The binder covered a patch of strands, helix and loop on a TNase-like domain-containing protein from Chitinophaga, where hydrophobic side chains lay among charged, mostly basic ones. All structures and effects on binding described here were predicted by computation, and none was measured.

Target sequence: MPTRFNLVLVFFLCFLTQQLTAHTTVKKAPVKVKGKVVRIIDGDTFELLVKKETYKIRLSAIDAPEKGQDYYQKSRQALADLIFGKMVTVELLNKDRYQRWIGDVYSSNNEYVNGWLIADGHAWHYTKYSKSAPLAAAEANARRQKLGLWAQANPIAPWLFREESKQIGNGKDRTGKKKGPKGKKGVRT

Starting binder, a 64-residue minibinder: MGPTEEEKAQMREDMQTLKEILRTLYAGEFSPEERAEEIRIQSGLYLGYLRRAAARRAARAAAQ

Predicted structure:
Amino acid sequence: MPTRFNLVLVFFLCFLTQQLTAHTTVKKAPVKVKGKVVRIIDGDTFELLVKKETYKIRLSAIDAPEKGQDYYQKSRQALADLIFGKMVTVELLNKDRYQRWIGDVYSSNNEYVNGWLIADGHAWHYTKYSKSAPLAAAEANARRQKLGLWAQANPIAPWLFREESKQIGNGKDRTGKKKGPKGKKGVRT
Amino acid sequence: MGPTEEEKAQMREDMQTLKEILRTLYAGEFSPEERAEEIRIQSGLYLGYLRRAAARRAARAAAQ
Repeated sequence: MPTRFNLVLVFFLCFLTQQLTAHTTVKKAPVKVKGKVVRIIDGDTFELLVKKETYKIRLSAIDAPEKGQDYYQKSRQALADLIFGKMVTVELLNKDRYQRWIGDVYSSNNEYVNGWLIADGHAWHYTKYSKSAPLAAAEANARRQKLGLWAQANPIAPWLFREESKQIGNGKDRTGKKKGPKGKKGVRT
Repeated sequence: MGPTEEEKAQMREDMQTLKEILRTLYAGEFSPEERAEEIRIQSGLYLGYLRRAAARRAARAAAQ
């Protein structure tokens, strides 16, 4: 029977190491902050006042019309109508390269603000960064009912609009550059 | 008919919120021109919210 005692000891040691490993890997829970919305930047970005600090929050999983797109002002007002001047809870996911917190935003009534914007046709489901089936279904329903931005004849996704604007800017120098040679390779032949 | 005690409380909260919005804008790193434009934008957005909130309250009262 000595193997039974050895197995119990090995199992107990394995269990202890699993507990230590699990304890270490679970020590970082999602950060939640609660504050008042004090500035609306656009339809998917706002500033949150938490005590004496402001946090720039980008709503996760959605993309609102860009400045210069149709529906930009309406999308920004739609976010304002939901949260401006109200206490919200934000689950902070990560920080982007622009020093904005990417987050899931909940109203004081525990309503999912990111989802509401999609469901009412005020923003796009950003499928490059989100595979959420509920958000995809909410967008499909908003499209079917022609809600908000989906009432437009030909809505253009904000990420495509940004890419098109970038290509236009890169392809045409709006500073009035002359058509002369640009100091590249000389004439060959 | 004058405002209810609930309506008065909401108006006081709205005024405090407007003060906080303005303090945040004045604390921000803006040029004078940028700050003026930002005040115009945020005031317009908040006024739009207040108008729609008042309409929702009026619709609830009419439904009772």

On the binder's first helix, I21 lay against target V38 and F84, and E20 paired with target K36. On the second, Q42, L45 and Y46 gathered around target F84, flanked by salt bridges from E38 to target R39 and from R52 to target D81. Below, residues belong to the binder unless marked as the target's.

## Step 1: L45A and Y49M

The predicted effect of L45A with Y49M was strongly negative. In the starting design, L45 nestled among target I40, R76, Q77, A80 and F84, while Y49 rested on target D81 and K86. The variant could not be placed reliably. Alanine probably left much of the leucine's space empty, although neither mutation was tested alone.

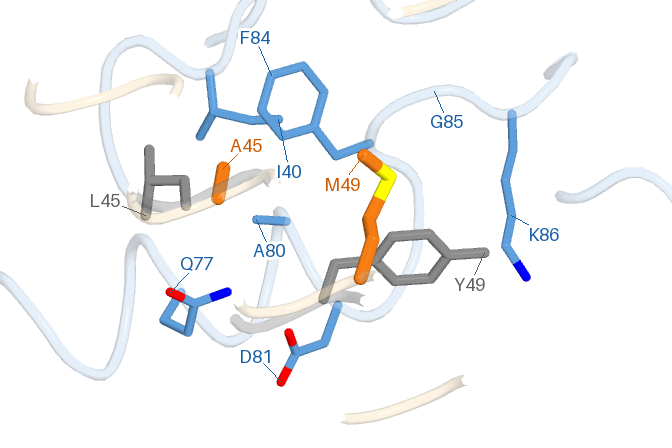
L45A and Y49M overlaid on the earlier pose near target I40, D81 and F84, with old side chains gray, new ones orange and target residues blue. Dashes in these pictures mark polar contacts in a single prediction; some don't hold up in repeat predictions, and the text doesn't count them.

## Step 2: E20G and R51N

With E20G and R51N, the binder was predicted to bind far more weakly than the starting design. No dependable binding mode emerged. Glycine removed the first helix's salt bridge to target K36 and may also have loosened that helix. R51, on the second helix, had made no lasting target contact.

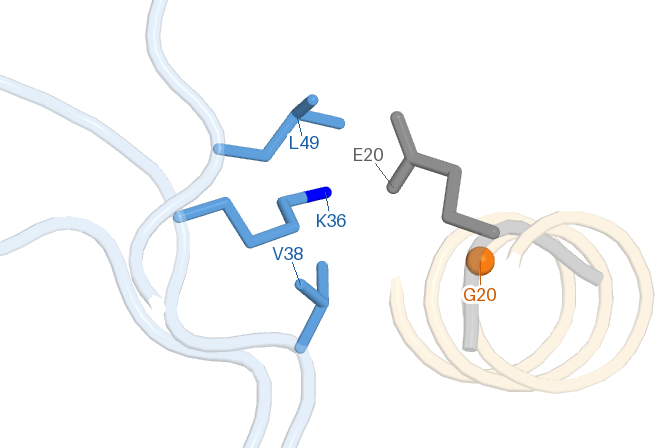
E20G overlaid on the earlier pose, beside target K36, V38 and L49.

## Step 3: L25R and L45Y

L25R and L45Y together were predicted to be harmful. Y45 kept the leucine's neighbors but hydrogen-bonded to target R76 instead of target Q77. Position 25, which had only grazed target R39, now bonded to the backbone of target T54. The binder shifted: D14 replaced E20 as the partner of target K36, and I21 left target F84. The new contacts apparently did not repay the losses.

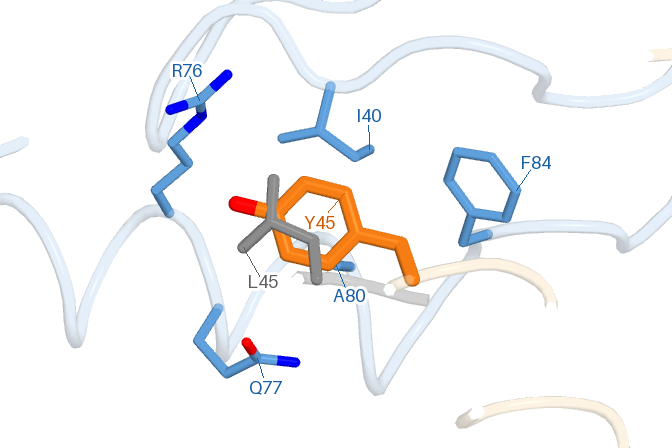
L45Y among target I40, R76, Q77, A80 and F84.

## Step 4: L45F and Y49F

The pair L45F and Y49F was predicted to be highly deleterious. The binder's position became uncertain. A rigid ring may have fitted poorly where leucine had met the target helix and target F84, but the loss of the Y49 hydroxyl could also have mattered.

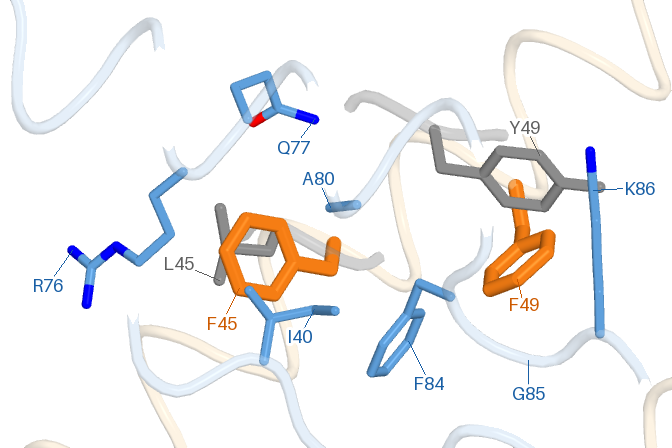
L45F and Y49F with target Q77, A80, F84 and K86.

## Step 5: Y49K and Q64R

Combining Y49K with Q64R had a large negative predicted effect. No convincing complex was obtained. The terminal Q64 had no regular partner, so the likelier cause was position 49, where a ring lying on target D81 and K86 gave way to a flexible chain with no flat face for packing.

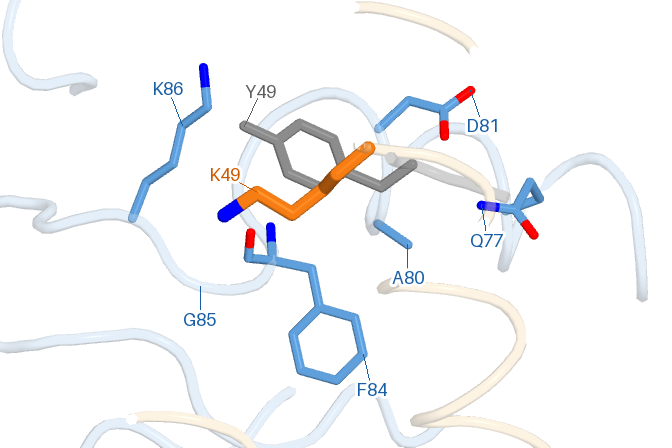
Y49K overlaid on the earlier pose, near target D81, F84 and K86.

## Step 6: R23E

R23E was predicted to be beneficial, and the variant became the best design so far. Neither side chain at this first-helix position touched the target consistently, so contacts did not explain the gain. A less positive binder may have been better suited to the basic patch.

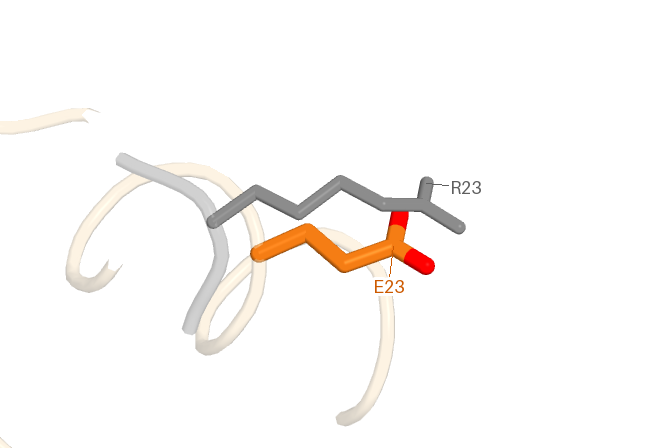
R23E, with no target residue near enough to be drawn.

## Step 7: I41E and Q42K

Added to the R23E design, I41E and Q42K were predicted to be very harmful. I41 had only brushed target R76, whereas Q42 had lain against target R39 and F84 and hydrogen-bonded to the backbone of target I40. The variant had no well-defined placement. Lysine plausibly disrupted that bond and brought a positive charge beside target R39, though I41E may have shared the blame.

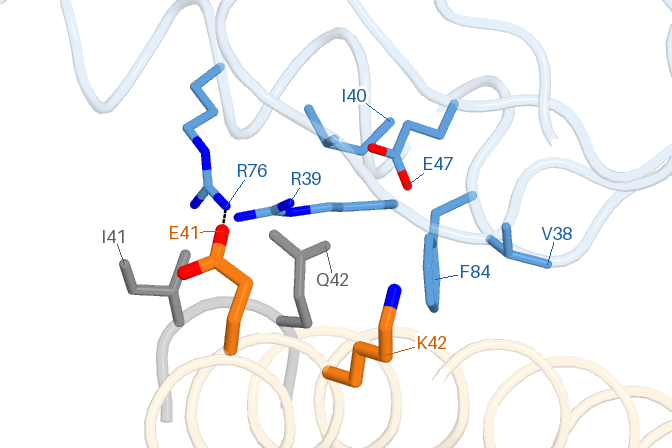
Q42K and I41E with target R39, I40, R76 and F84.

## Step 8: K8Y and L25E

With K8Y and L25E, the binder was predicted to bind more tightly, and both mutations were carried forward with R23E. L25 had scarcely reached target R39, but E25 leaned on target T54 and hydrogen-bonded to it. Position 8 had no persistent contact before or after.

The binder also shifted. D14 took over the salt bridge to target K36 from E20, M15 met target F84 and L18 met target R39, while T17 left target G85 and I21 left target F84. E25 was the more plausible contributor, but was not tested alone. A similar shift had accompanied the predicted loss in step 3, so the movement itself did not ensure a gain.

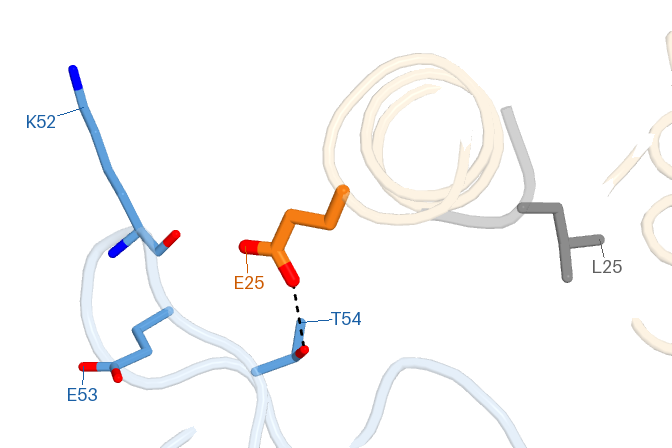
L25E near target K52, E53 and T54, with the old binder overlaid on the new pose.

## Step 9: E38V and I41L

Relative to the new best design so far, E38V with I41L was predicted to be strongly deleterious. The binder could not be positioned with confidence. Valine could not replace the salt bridge from E38 to target R39, which probably mattered more than the conservative change at the peripheral position 41.

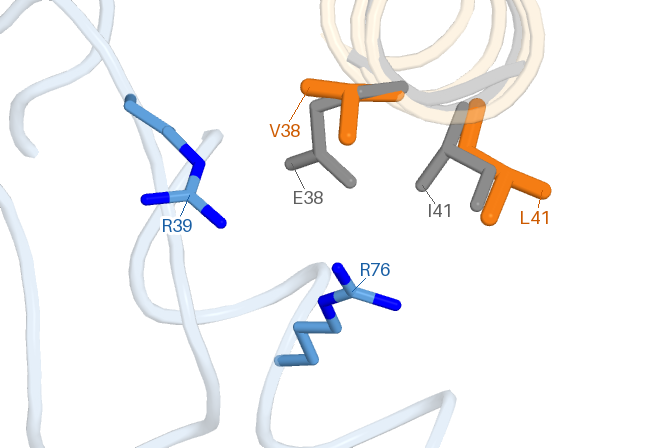
E38V and I41L overlaid on the earlier pose, with target R39 and R76.

## Step 10: I41E and Y46W

The variant carrying I41E and Y46W was predicted to bind much more weakly. The contacts did not show why: E41 gained a salt bridge to target R76, and W46 lay on target F84 and G85 as tyrosine had. The larger ring may have been strained, or the new charge costly to strip of water.

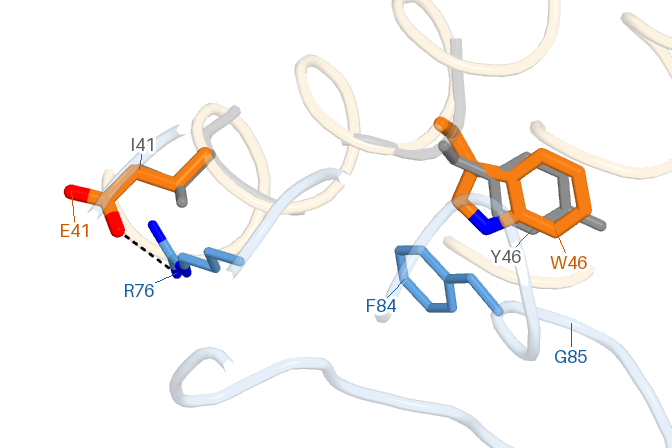
Y46W and I41E with target R76, F84 and G85.

## Step 11: L18A and Q42Y

For L18A with Q42Y, the predicted effect was sharply negative. Both original residues had touched target R39, and Q42 had also engaged target I40 and F84. No reliable arrangement was found for the variant. Alanine presumably gave up packing, while tyrosine was probably too bulky to reproduce the glutamine's bond to the target backbone.

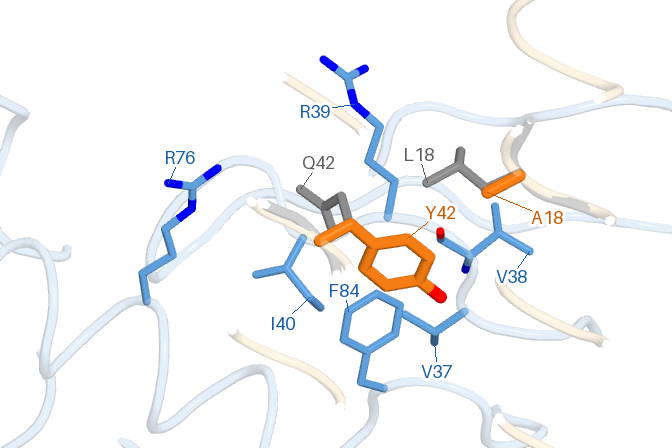
Q42Y and L18A overlaid on the earlier pose, near target R39, I40 and F84.

## Step 12: L18Q and R52K

L18Q and R52K were jointly predicted to be deleterious. Q18 stayed against target R39 and added a hydrogen bond to the backbone of target V38, and K52 preserved the salt bridge to target D81. These contacts offered no evident cause, although the new bond may not have offset the cost of partly burying a polar group.

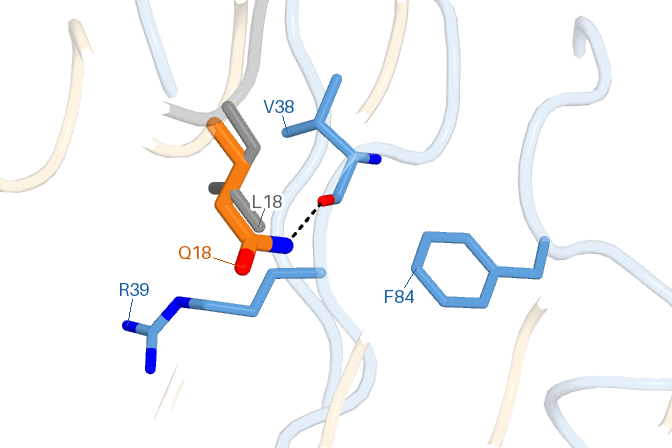
L18Q beside target V38, R39 and F84.

## Step 13: L18Y

On its own, L18Y was predicted to be severely harmful. Leucine had rested against target R39, and with tyrosine the complex became poorly defined. This suggested that the space suited a compact aliphatic side chain better than a long aromatic one.

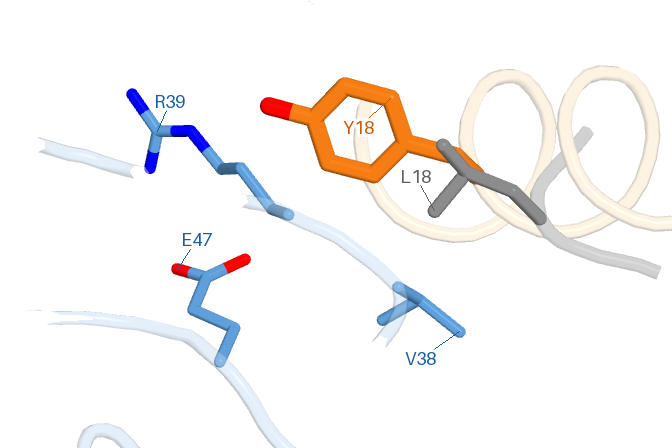
L18Y beside target V38, R39 and E47.

## Step 14: M15W

M15W had a strongly negative predicted effect. Methionine had reached from the first helix to target F84, whereas tryptophan made no sustained target contact. A slender, flexible chain could apparently settle where the rigid indole could not.

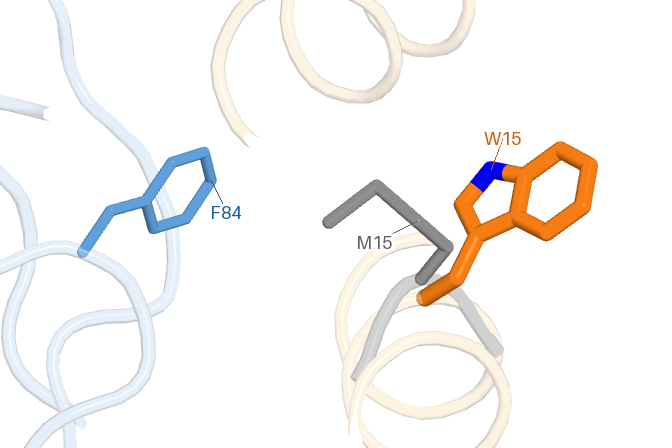
M15W and target F84.

## Step 15: L45M and Y46M

With L45M and Y46M, the design was predicted to bind far more weakly. M45 retained the leucine's contacts and added target A80, while M46 kept target F84 but lost target G85. Such small differences hardly accounted for the size of the effect. The greater flexibility of methionine may have been a cost at these central positions.

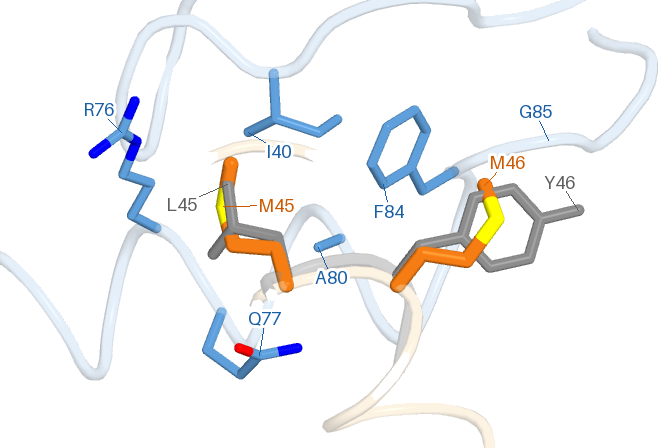
L45M and Y46M with target Q77, A80, F84 and G85.

## Step 16: F30W and Y49R

F30W with Y49R was predicted to be helpful, and both were kept. In the binder's loop, W30 only skimmed target R39, as phenylalanine had. R49 preserved the packing on target D81 and K86, reached target A80 and hydrogen-bonded to the backbone of target F84. Elsewhere, E38 settled against target R39 and L45 lost target I40.

Arginine's flat, hydrogen-bonding end may have replaced the ring in a way that lysine, methionine and phenylalanine could not, despite the like charge of target K86 nearby. However, every mutation at position 49 came with another, so its share remained uncertain.

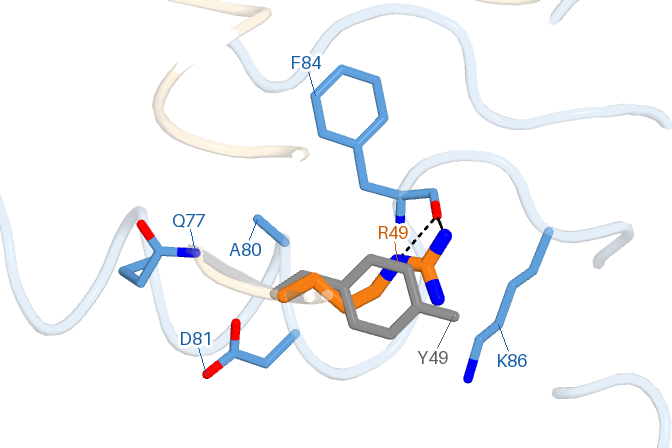
Y49R among target Q77, A80, D81, F84 and K86.

## The final design and the target's preferences

The best design overall carried K8Y, R23E, L25E, F30W and Y49R. It was predicted to bind much more tightly than the starting design, with a confidently modelled interface.

Final sequence: MGPTEEEYAQMREDMQTLKEILETEYAGEWSPEERAEEIRIQSGLYLGRLRRAAARRAARAAAQ

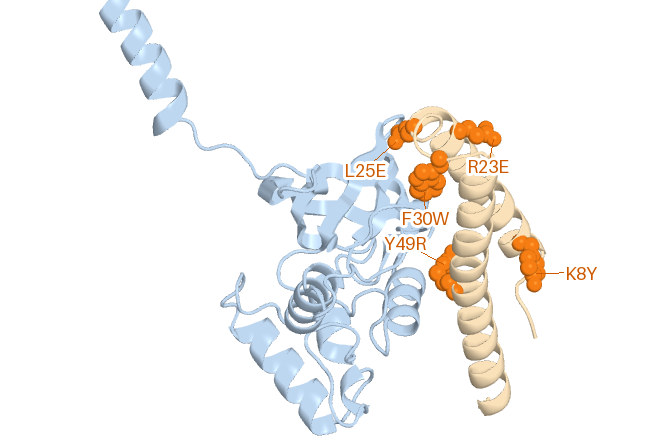
The whole final complex, with the target pale blue, the binder pale orange and side chains that differ from the start as orange spheres.

The predictions favored a second helix fitted closely around target F84, with glutamine at 42 bonding to the backbone of target I40, leucine at 45, tyrosine at 46 and arginine at 49. Complementary charges flanked this core, with E38 facing target R39 and R52 facing target D81. On the first helix, they favored nonaromatic hydrophobic side chains at 15, 18 and 21, aspartate at 14 for target K36, glutamate at 25 for target T54, and glutamate over arginine at the noncontacting position 23. In the loop, Y26 hydrogen-bonded to target R39 and E47.

The predictions disfavored large aromatic residues at 15 and 18. On the less direct evidence of paired mutations, they also argued against replacing E38, Q42, L45 or Y46, and against counting on an added salt bridge or hydrogen bond to make up for altered packing.